Engineer: The target is an antigenic cell wall galactomannoprotein from Trichoderma: MNFQLLSLLLLPSALAQTAPNPILTALGTITSDTTSLNTTVATFNGDPLALIKITVQSAQLLSDINKGTDTANKAANLTLDQTLAIATATLALATDVNQTITTIINTKPKFDKLLVVDPVILLNLKLEQDATRKFSAAVVAKVPEALQSVAQGLTQGIDDSFSEGIAVYEQFL

The starting design is a 67-residue minibinder: SRKERIRQIIEPVKGLKEDQEAYLEREKEEAEEEGDEEEAEELEKMQEAVKQQKKLQLKILREELAQ

Here is the predicted structure of the unmutated complex.
Amino acid sequence: MNFQLLSLLLLPSALAQTAPNPILTALGTITSDTTSLNTTVATFNGDPLALIKITVQSAQLLSDINKGTDTANKAANLTLDQTLAIATATLALATDVNQTITTIINTKPKFDKLLVVDPVILLNLKLEQDATRKFSAAVVAKVPEALQSVAQGLTQGIDDSFSEGIAVYEQFL
Amino acid sequence: SRKERIRQIIEPVKGLKEDQEAYLEREKEEAEEEGDEEEAEELEKMQEAVKQQKKLQLKILREELAQ
């Protein structure tokens, strides 16, 4: 019986089952919140309950971004493997944020028909952009130094999406 | 001016949030009357989220006026 061969097969599997990085978990939560908000805005039909859901989902998203920043500030410096996983998740989030901001922009004609909704959407976007900048900075600070410039570039796409939405909704100012 | 436009939206923003809070309170009271404790608890969490968002939104508006 070849016991040594079985040990070699099990060692790689045990290492692959390590707990997820907390920053990666935070990104997953933020992505889920972003997708939920996208769905609620995309299906908006003027219903007052849907406006309340948008408010609640925006508040949840903001809270989870801020919790993510606290998580990132407390986290250990990232290994290369952790950095690559986080970069992949960040690119996916950037796509989801862009899609959600586009949905919010495309839904503006429906919000324009309602009192005071556009200023509220603008304020939500400004709060979320500010929180996301802090989260991005906290994560980048944990990336290996040689990769920090690349990491900052990946987060710029998210900030640009928020800026686009803010510019559209800021027209009343 | 920008400050005048911000001043004009503060009271309507407060009003919208007060209306949302009143709606959620009424829905919570109805859930409590029906004995739906799970729905009542969920509505209470929504009320807290709306209250917190209102505070942050009004803080932004007041800070914009102070500049």

How does it sit?

Analyst: Two binder helices lie across a mostly helical site. The first reaches target I52, T55, V116 and P119, while the second covers target V56, A59, L123, N124 and L127. Every structure and binding effect here comes from computation, not experiment.

Engineer: Binder A49, in helix 2, grazes target A59. Is A49K a gain or a loss?

Analyst: A large predicted loss, with no reliable bound structure. That faint original contact does not explain why.

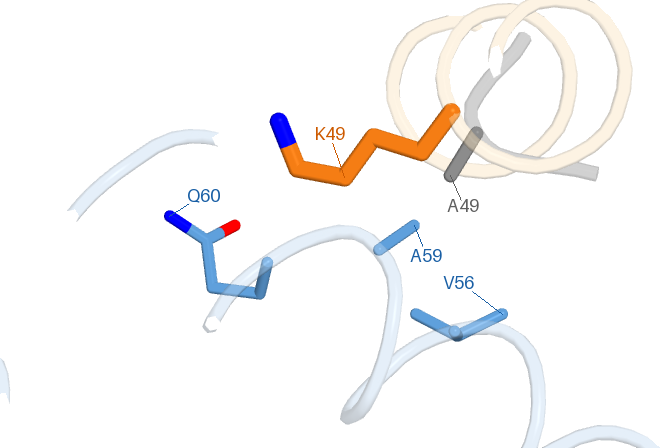
A49K near target V56, A59 and Q60, with the old side chain gray, the new one orange and target residues blue. The close-ups each come from a single predicted structure, whose polar contacts are dashed; the text counts only contacts that most of the models share.

Engineer: Binder K17 hydrogen-bonds to target T55, Q53 to target S58 and N124, and L61 touches target L123. Does K17A/Q53I/L61M push predicted affinity up or down?

Analyst: Sharply down, and the binder cannot be placed confidently. Removing two hydrogen-bonding side chains may be responsible, though no substitution is isolated.

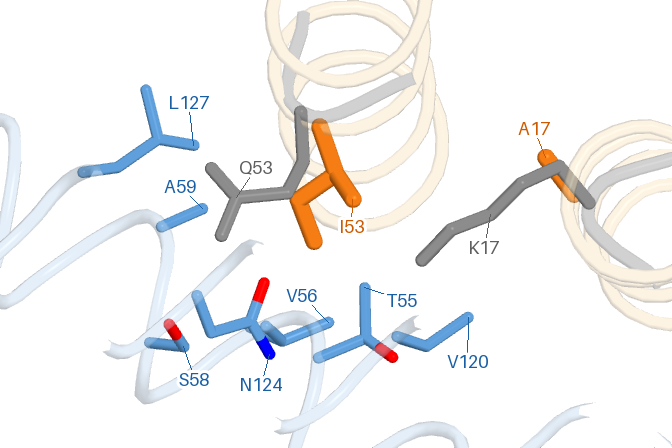
Q53I and K17A overlaid on the earlier pose, near target T55, S58 and N124.

Engineer: Binder Q57 rests on target L123 and hydrogen-bonds to target N124. Would Q57L be preferred over the template, our best design so far?

Analyst: No, the template is predicted to bind far better. Leucine can pack but has no side-chain amide, which target N124 probably favors.

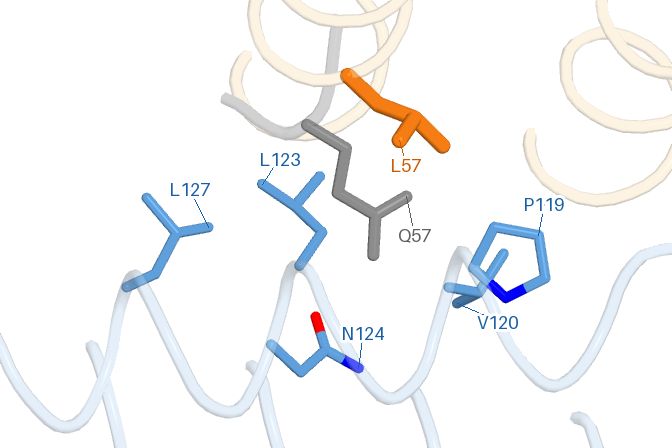
Q57L beside target V120, L123 and N124.

Engineer: Is K17R/L56E tolerated, given K17's bond to target T55 and L56's contact with target L127?

Analyst: No, much of the predicted affinity is lost. A charge against a target leucine is plausibly costly, but the arginine may contribute.

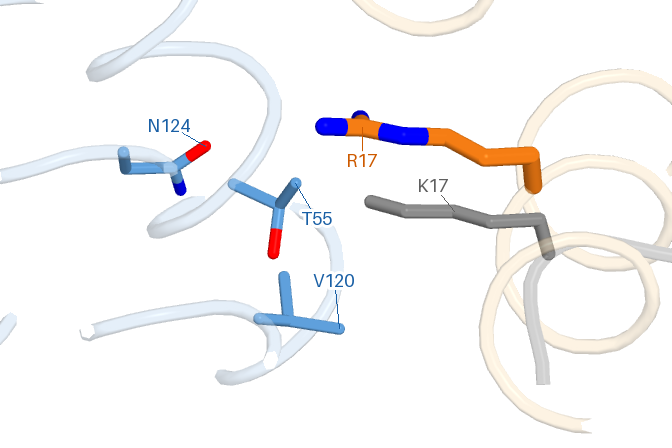
K17R near target T55, V120 and N124.

Engineer: Binder A49 and Q53 both meet target A59, and Q53 also makes its hydrogen bonds. Does A49I/Q53N make a weaker binder?

Analyst: Yes, far weaker in the prediction. The shorter amide may miss its partners, or branched isoleucine may fit poorly.

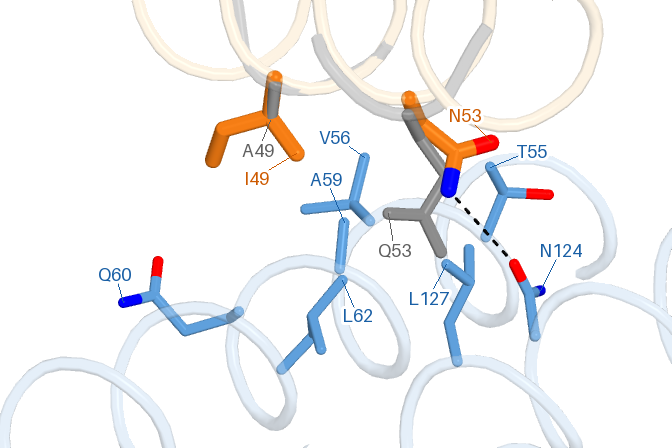
Q53N and A49I near target T55, A59 and N124.

Engineer: Binder P12, in helix 1, leans on target V116. Is P12G a gain or a loss?

Analyst: A predicted gain, so this mutant becomes the template. Glycine only brushes target V116, but binder L16 gains target T55, D19 gains target I52, and Q20 moves from target I52 to V56. Binder R2 loses both its salt bridge to target E170 and its closeness to the like-charged target K126. Removing proline may let the helix settle differently.

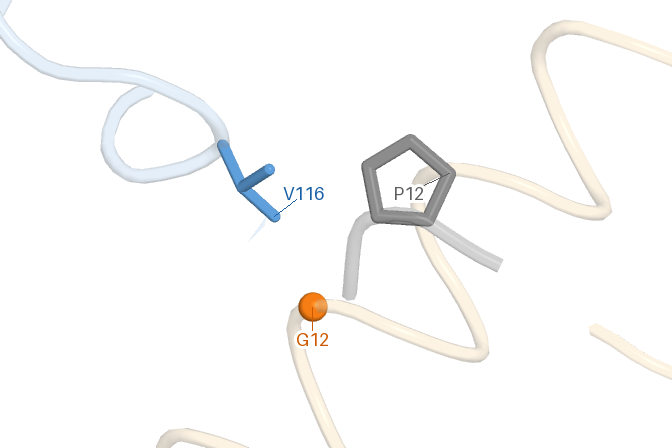
P12G beside target V116.

Engineer: Binder R5 now has no steady contact, G12 skims target V116, and Q53 bonds to target S58 and N124. Does R5S/G12M/Q53I send predicted affinity up or down?

Analyst: Far down. Q53I again features in a mutant without a settled pose, suggesting that the glutamine matters, although methionine could also interfere.

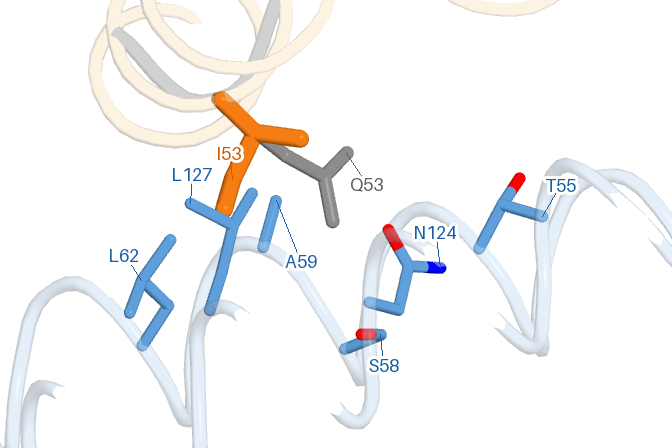
Q53I overlaid on the earlier pose, near target S58, A59 and N124.

Engineer: Binder M46 and V50 touch target V56, and A49 touches target A59. Would M46H/A49M/V50D be preferred?

Analyst: No, the template is expected to bind much better. Histidine and aspartate may be too polar for the surface around target V56.

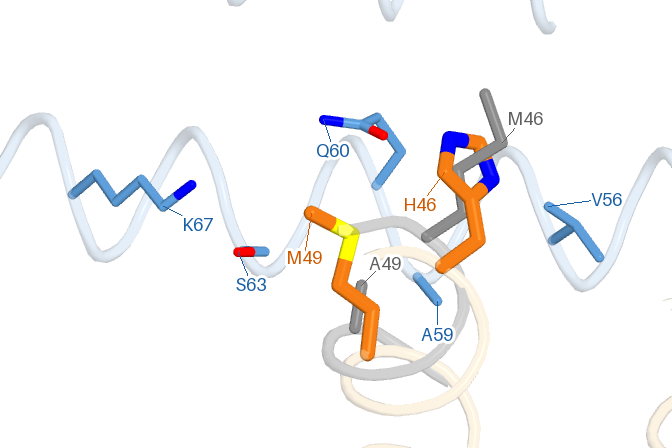
A49M and M46H near target V56, A59 and Q60.

Engineer: Binder R2 lacks a steady partner, while G12 lies by target V116 and V50 on target V56. Is R2L/G12V/V50L tolerated?

Analyst: No, modelled affinity falls steeply. Added bulk at 12 or 50 might disturb the fit, but there is no dependable pose to show it.

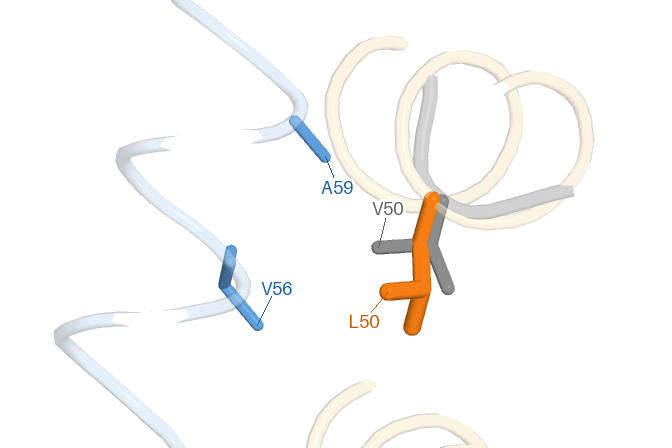
V50L overlaid on the earlier pose, near target V56 and A59.

Engineer: R5W/G12I/Q53S replaces an unengaged arginine, the glycine by target V116 and the glutamine bonded to target S58 and N124. Is this mutant weaker?

Analyst: Yes, predicted to be much weaker. Serine may be too short for those bonds, though the two larger substitutions could share the blame.

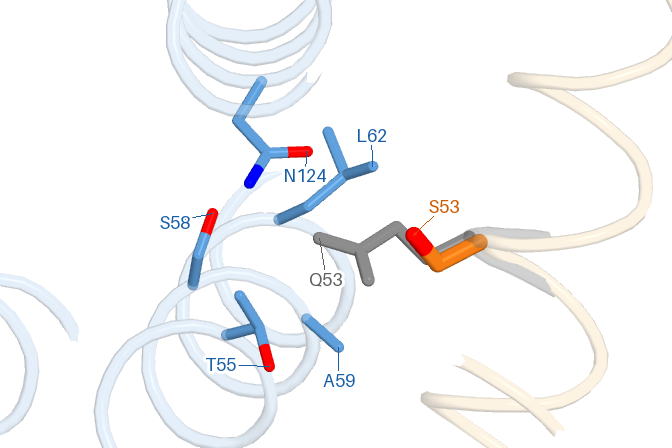
Q53S overlaid on the earlier pose, near target S58, A59 and N124.

Engineer: Binder Q57 still meets target L123 and N124. Is Q57N a gain or a loss?

Analyst: A large computed loss, with no trustworthy placement. Asparagine keeps the amide but is one carbon shorter, which may matter in this particular template.

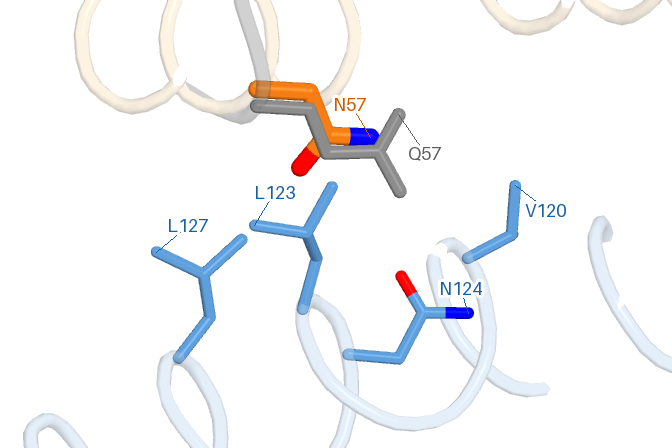
Q57N overlaid on the earlier pose, near target L123 and N124.

Engineer: Binder L16 touches target T55 and V120, A49 touches target A59, and Q52 has no steady partner. Does L16F/A49K/Q52M push predicted affinity up or down?

Analyst: Up, and all three join the template. F16 keeps leucine's contacts and adds target L51 and I52, a nonpolar patch that plausibly suits its ring. K49 hydrogen-bonds to target Q60 and touches target S63, while M52 stays unengaged. A49K alone fares badly in the starting design, so its effect apparently depends on the surrounding sequence.

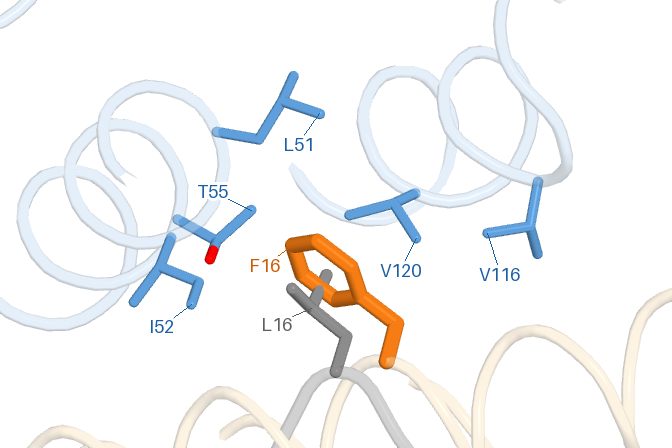
L16F among target L51, I52, T55 and V120.

Engineer: Binder I60 lies against target L123, K126 and L127, while E30 and E39 make no lasting contact. Would E30R/E39D/I60Q be preferred?

Analyst: No, the template's predicted binding is far better. A polar amide probably suits those target leucines poorly, although the other substitutions are not cleared.

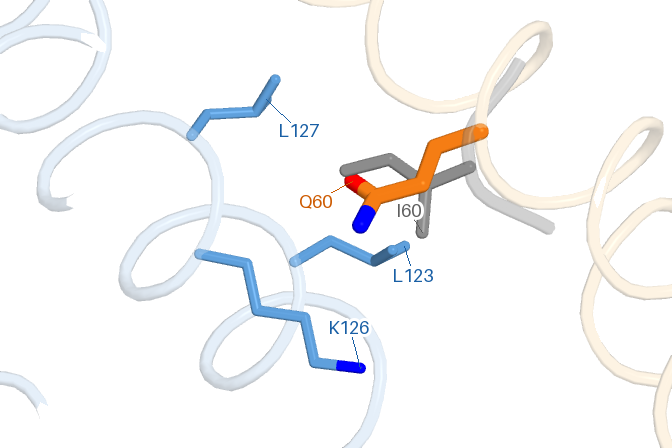
I60Q near target L123, K126 and L127.

Engineer: Binder V13 lightly touches target V116, V120 and L123, and F16 and I60 occupy the patches just described. Is V13W/F16M/I60F tolerated?

Analyst: No, computed affinity drops heavily. All three stay hydrophobic, so shape is the likelier problem: new rings may crowd 13 and 60, while 16 loses its own.

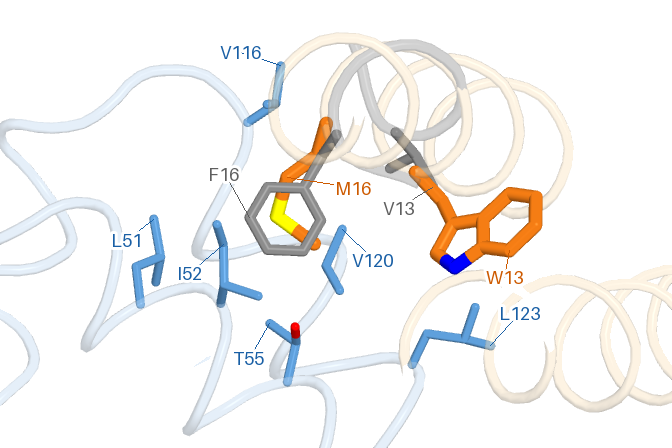
F16M and V13W near target L51, V116, V120 and L123.

Engineer: Binder Q20 hydrogen-bonds to target T55 and touches target I52 and V56. G12 grazes target V116, and E30 is free. Does G12I/Q20K/E30G weaken the binder?

Analyst: Yes, greatly, by prediction. Lysine cannot accept hydrogen bonds as glutamine does, and bulk at 12 or a helix-loosening glycine at 30 may add to the cost.

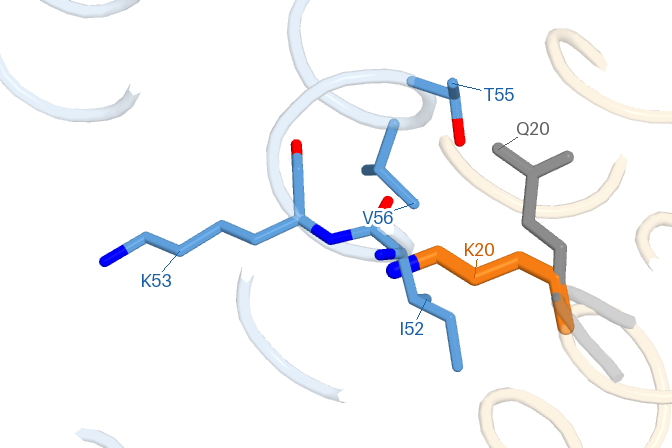
Q20K overlaid on the earlier pose, near target I52, T55 and V56.

Engineer: Binder F16 covers target L51, I52, T55 and V120, whereas E30 and the loop residue D36 have no steady partners. Is F16N/E30M/D36N a gain or a loss?

Analyst: A large predicted loss. Small, polar asparagine probably cannot replace the ring's packing, though it is not changed alone.

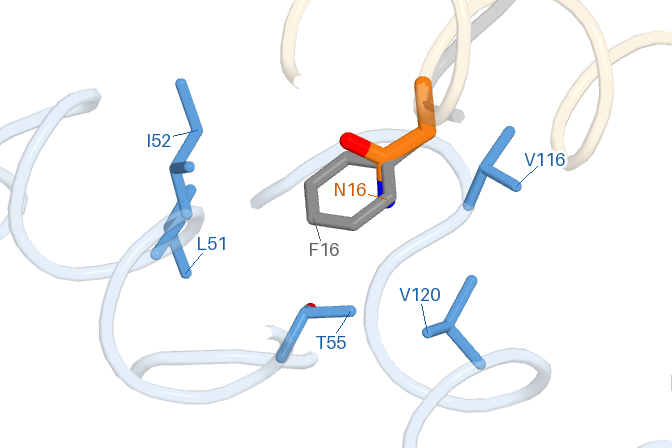
F16N near target L51, I52 and V120.

Engineer: Binder K17 now lacks a steady contact, and I60 meets target L123, K126 and L127. Does K17Y/I60M move predicted affinity up or down?

Analyst: Far up, and both enter the template. Y17 lies against target T55, which F16 gives up, and M60 keeps isoleucine's three partners. Binder Q20 shifts its bond with the target backbone from T55 to L51, L24 gains target I52, and K49 gains target V56. Tyrosine may fill out the interface and flexible methionine may fit more easily, but their shares cannot be separated.

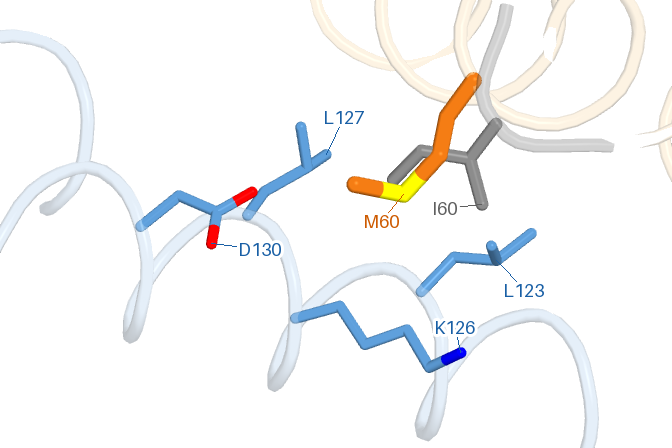
I60M near target L123, K126, L127 and D130.

Engineer: Binder L43 has no steady target contact, while Q57 touches target V120 and L123 and bonds to target N124 and the V120 backbone. Would L43N/Q57N be preferred?

Analyst: No, predicted binding is about equal, so the template stays. N57 keeps target L123 and N124 but loses V120. Binder V13 and Y17 pick up target V120, and Y17 bonds to target N124, which may explain why the shorter amide is tolerated here.

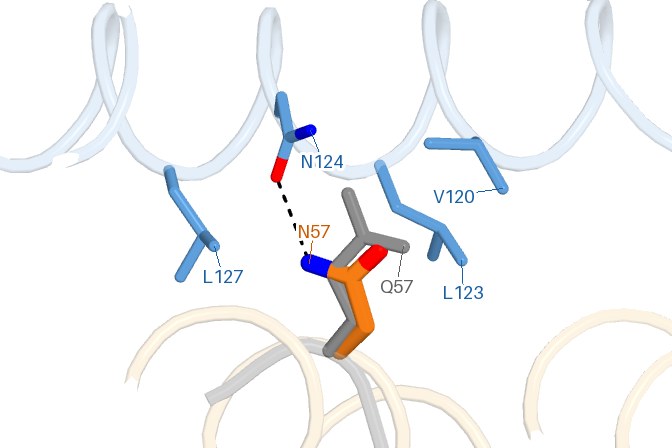
Q57N beside target V120, L123 and N124.

Engineer: Binder Q20 bonds to target L51 and T55, K49 bonds to target Q60, and L61 touches target L123. Is Q20N/K49I/L61K a weaker binder?

Analyst: Yes, far weaker as modelled. N20 retains only target I52, I49 only target V56, and K61 has no steady partner. Binder V50, M52 and M60 also shed contacts. The missing hydrogen bonds and packing probably both count.

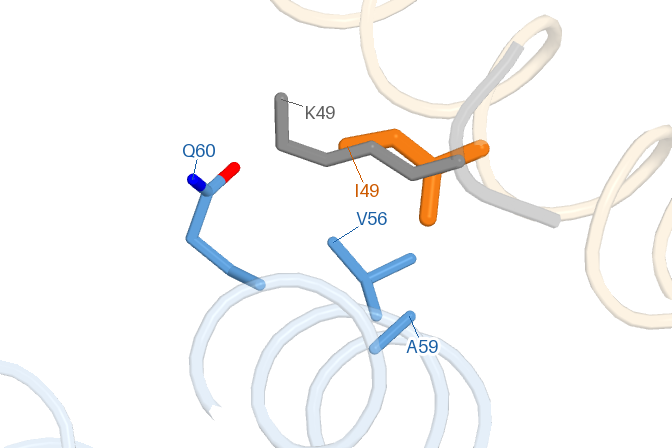
K49I near target V56, A59 and Q60.

Engineer: Which design is best overall?

Analyst: The one carrying P12G/L16F/K17Y/A49K/Q52M/I60M, predicted to bind far better than the start, with a confidently modelled interface: SRKERIRQIIEGVKGFYEDQEAYLEREKEEAEEEGDEEEAEELEKMQEKVKMQKKLQLKMLREELAQ

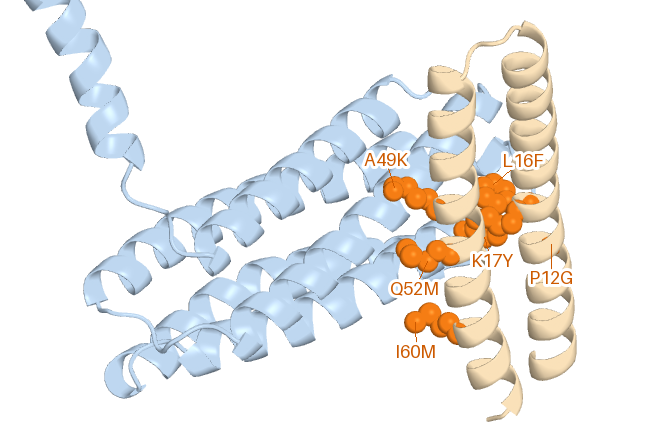
The final complex, with the target pale blue, the binder pale orange and side chains that differ from the start as orange spheres.

Engineer: What does this target want from a binder?

Analyst: The predictions favor nonpolar packing interspersed with hydrogen bonds. On helix 1, that means glycine over proline at 12, aromatics at 16 and 17 against target L51, V120 and T55, and glutamine at 20 for target T55 and the L51 backbone. On helix 2, they favor glutamines at 53 and 57 for target N124, with binder L56, M60 and L61 covering target L123 and L127, and M46 on target V56. Lysine at 49 and asparagine at 57 suit only some backgrounds.

They disfavor polar replacements at 16, 50, 56, 60 and 61, bulk at 12 or 13, and giving up glutamine at 20 or 53. Those warnings come from combined substitutions, so each is less certain for any single position.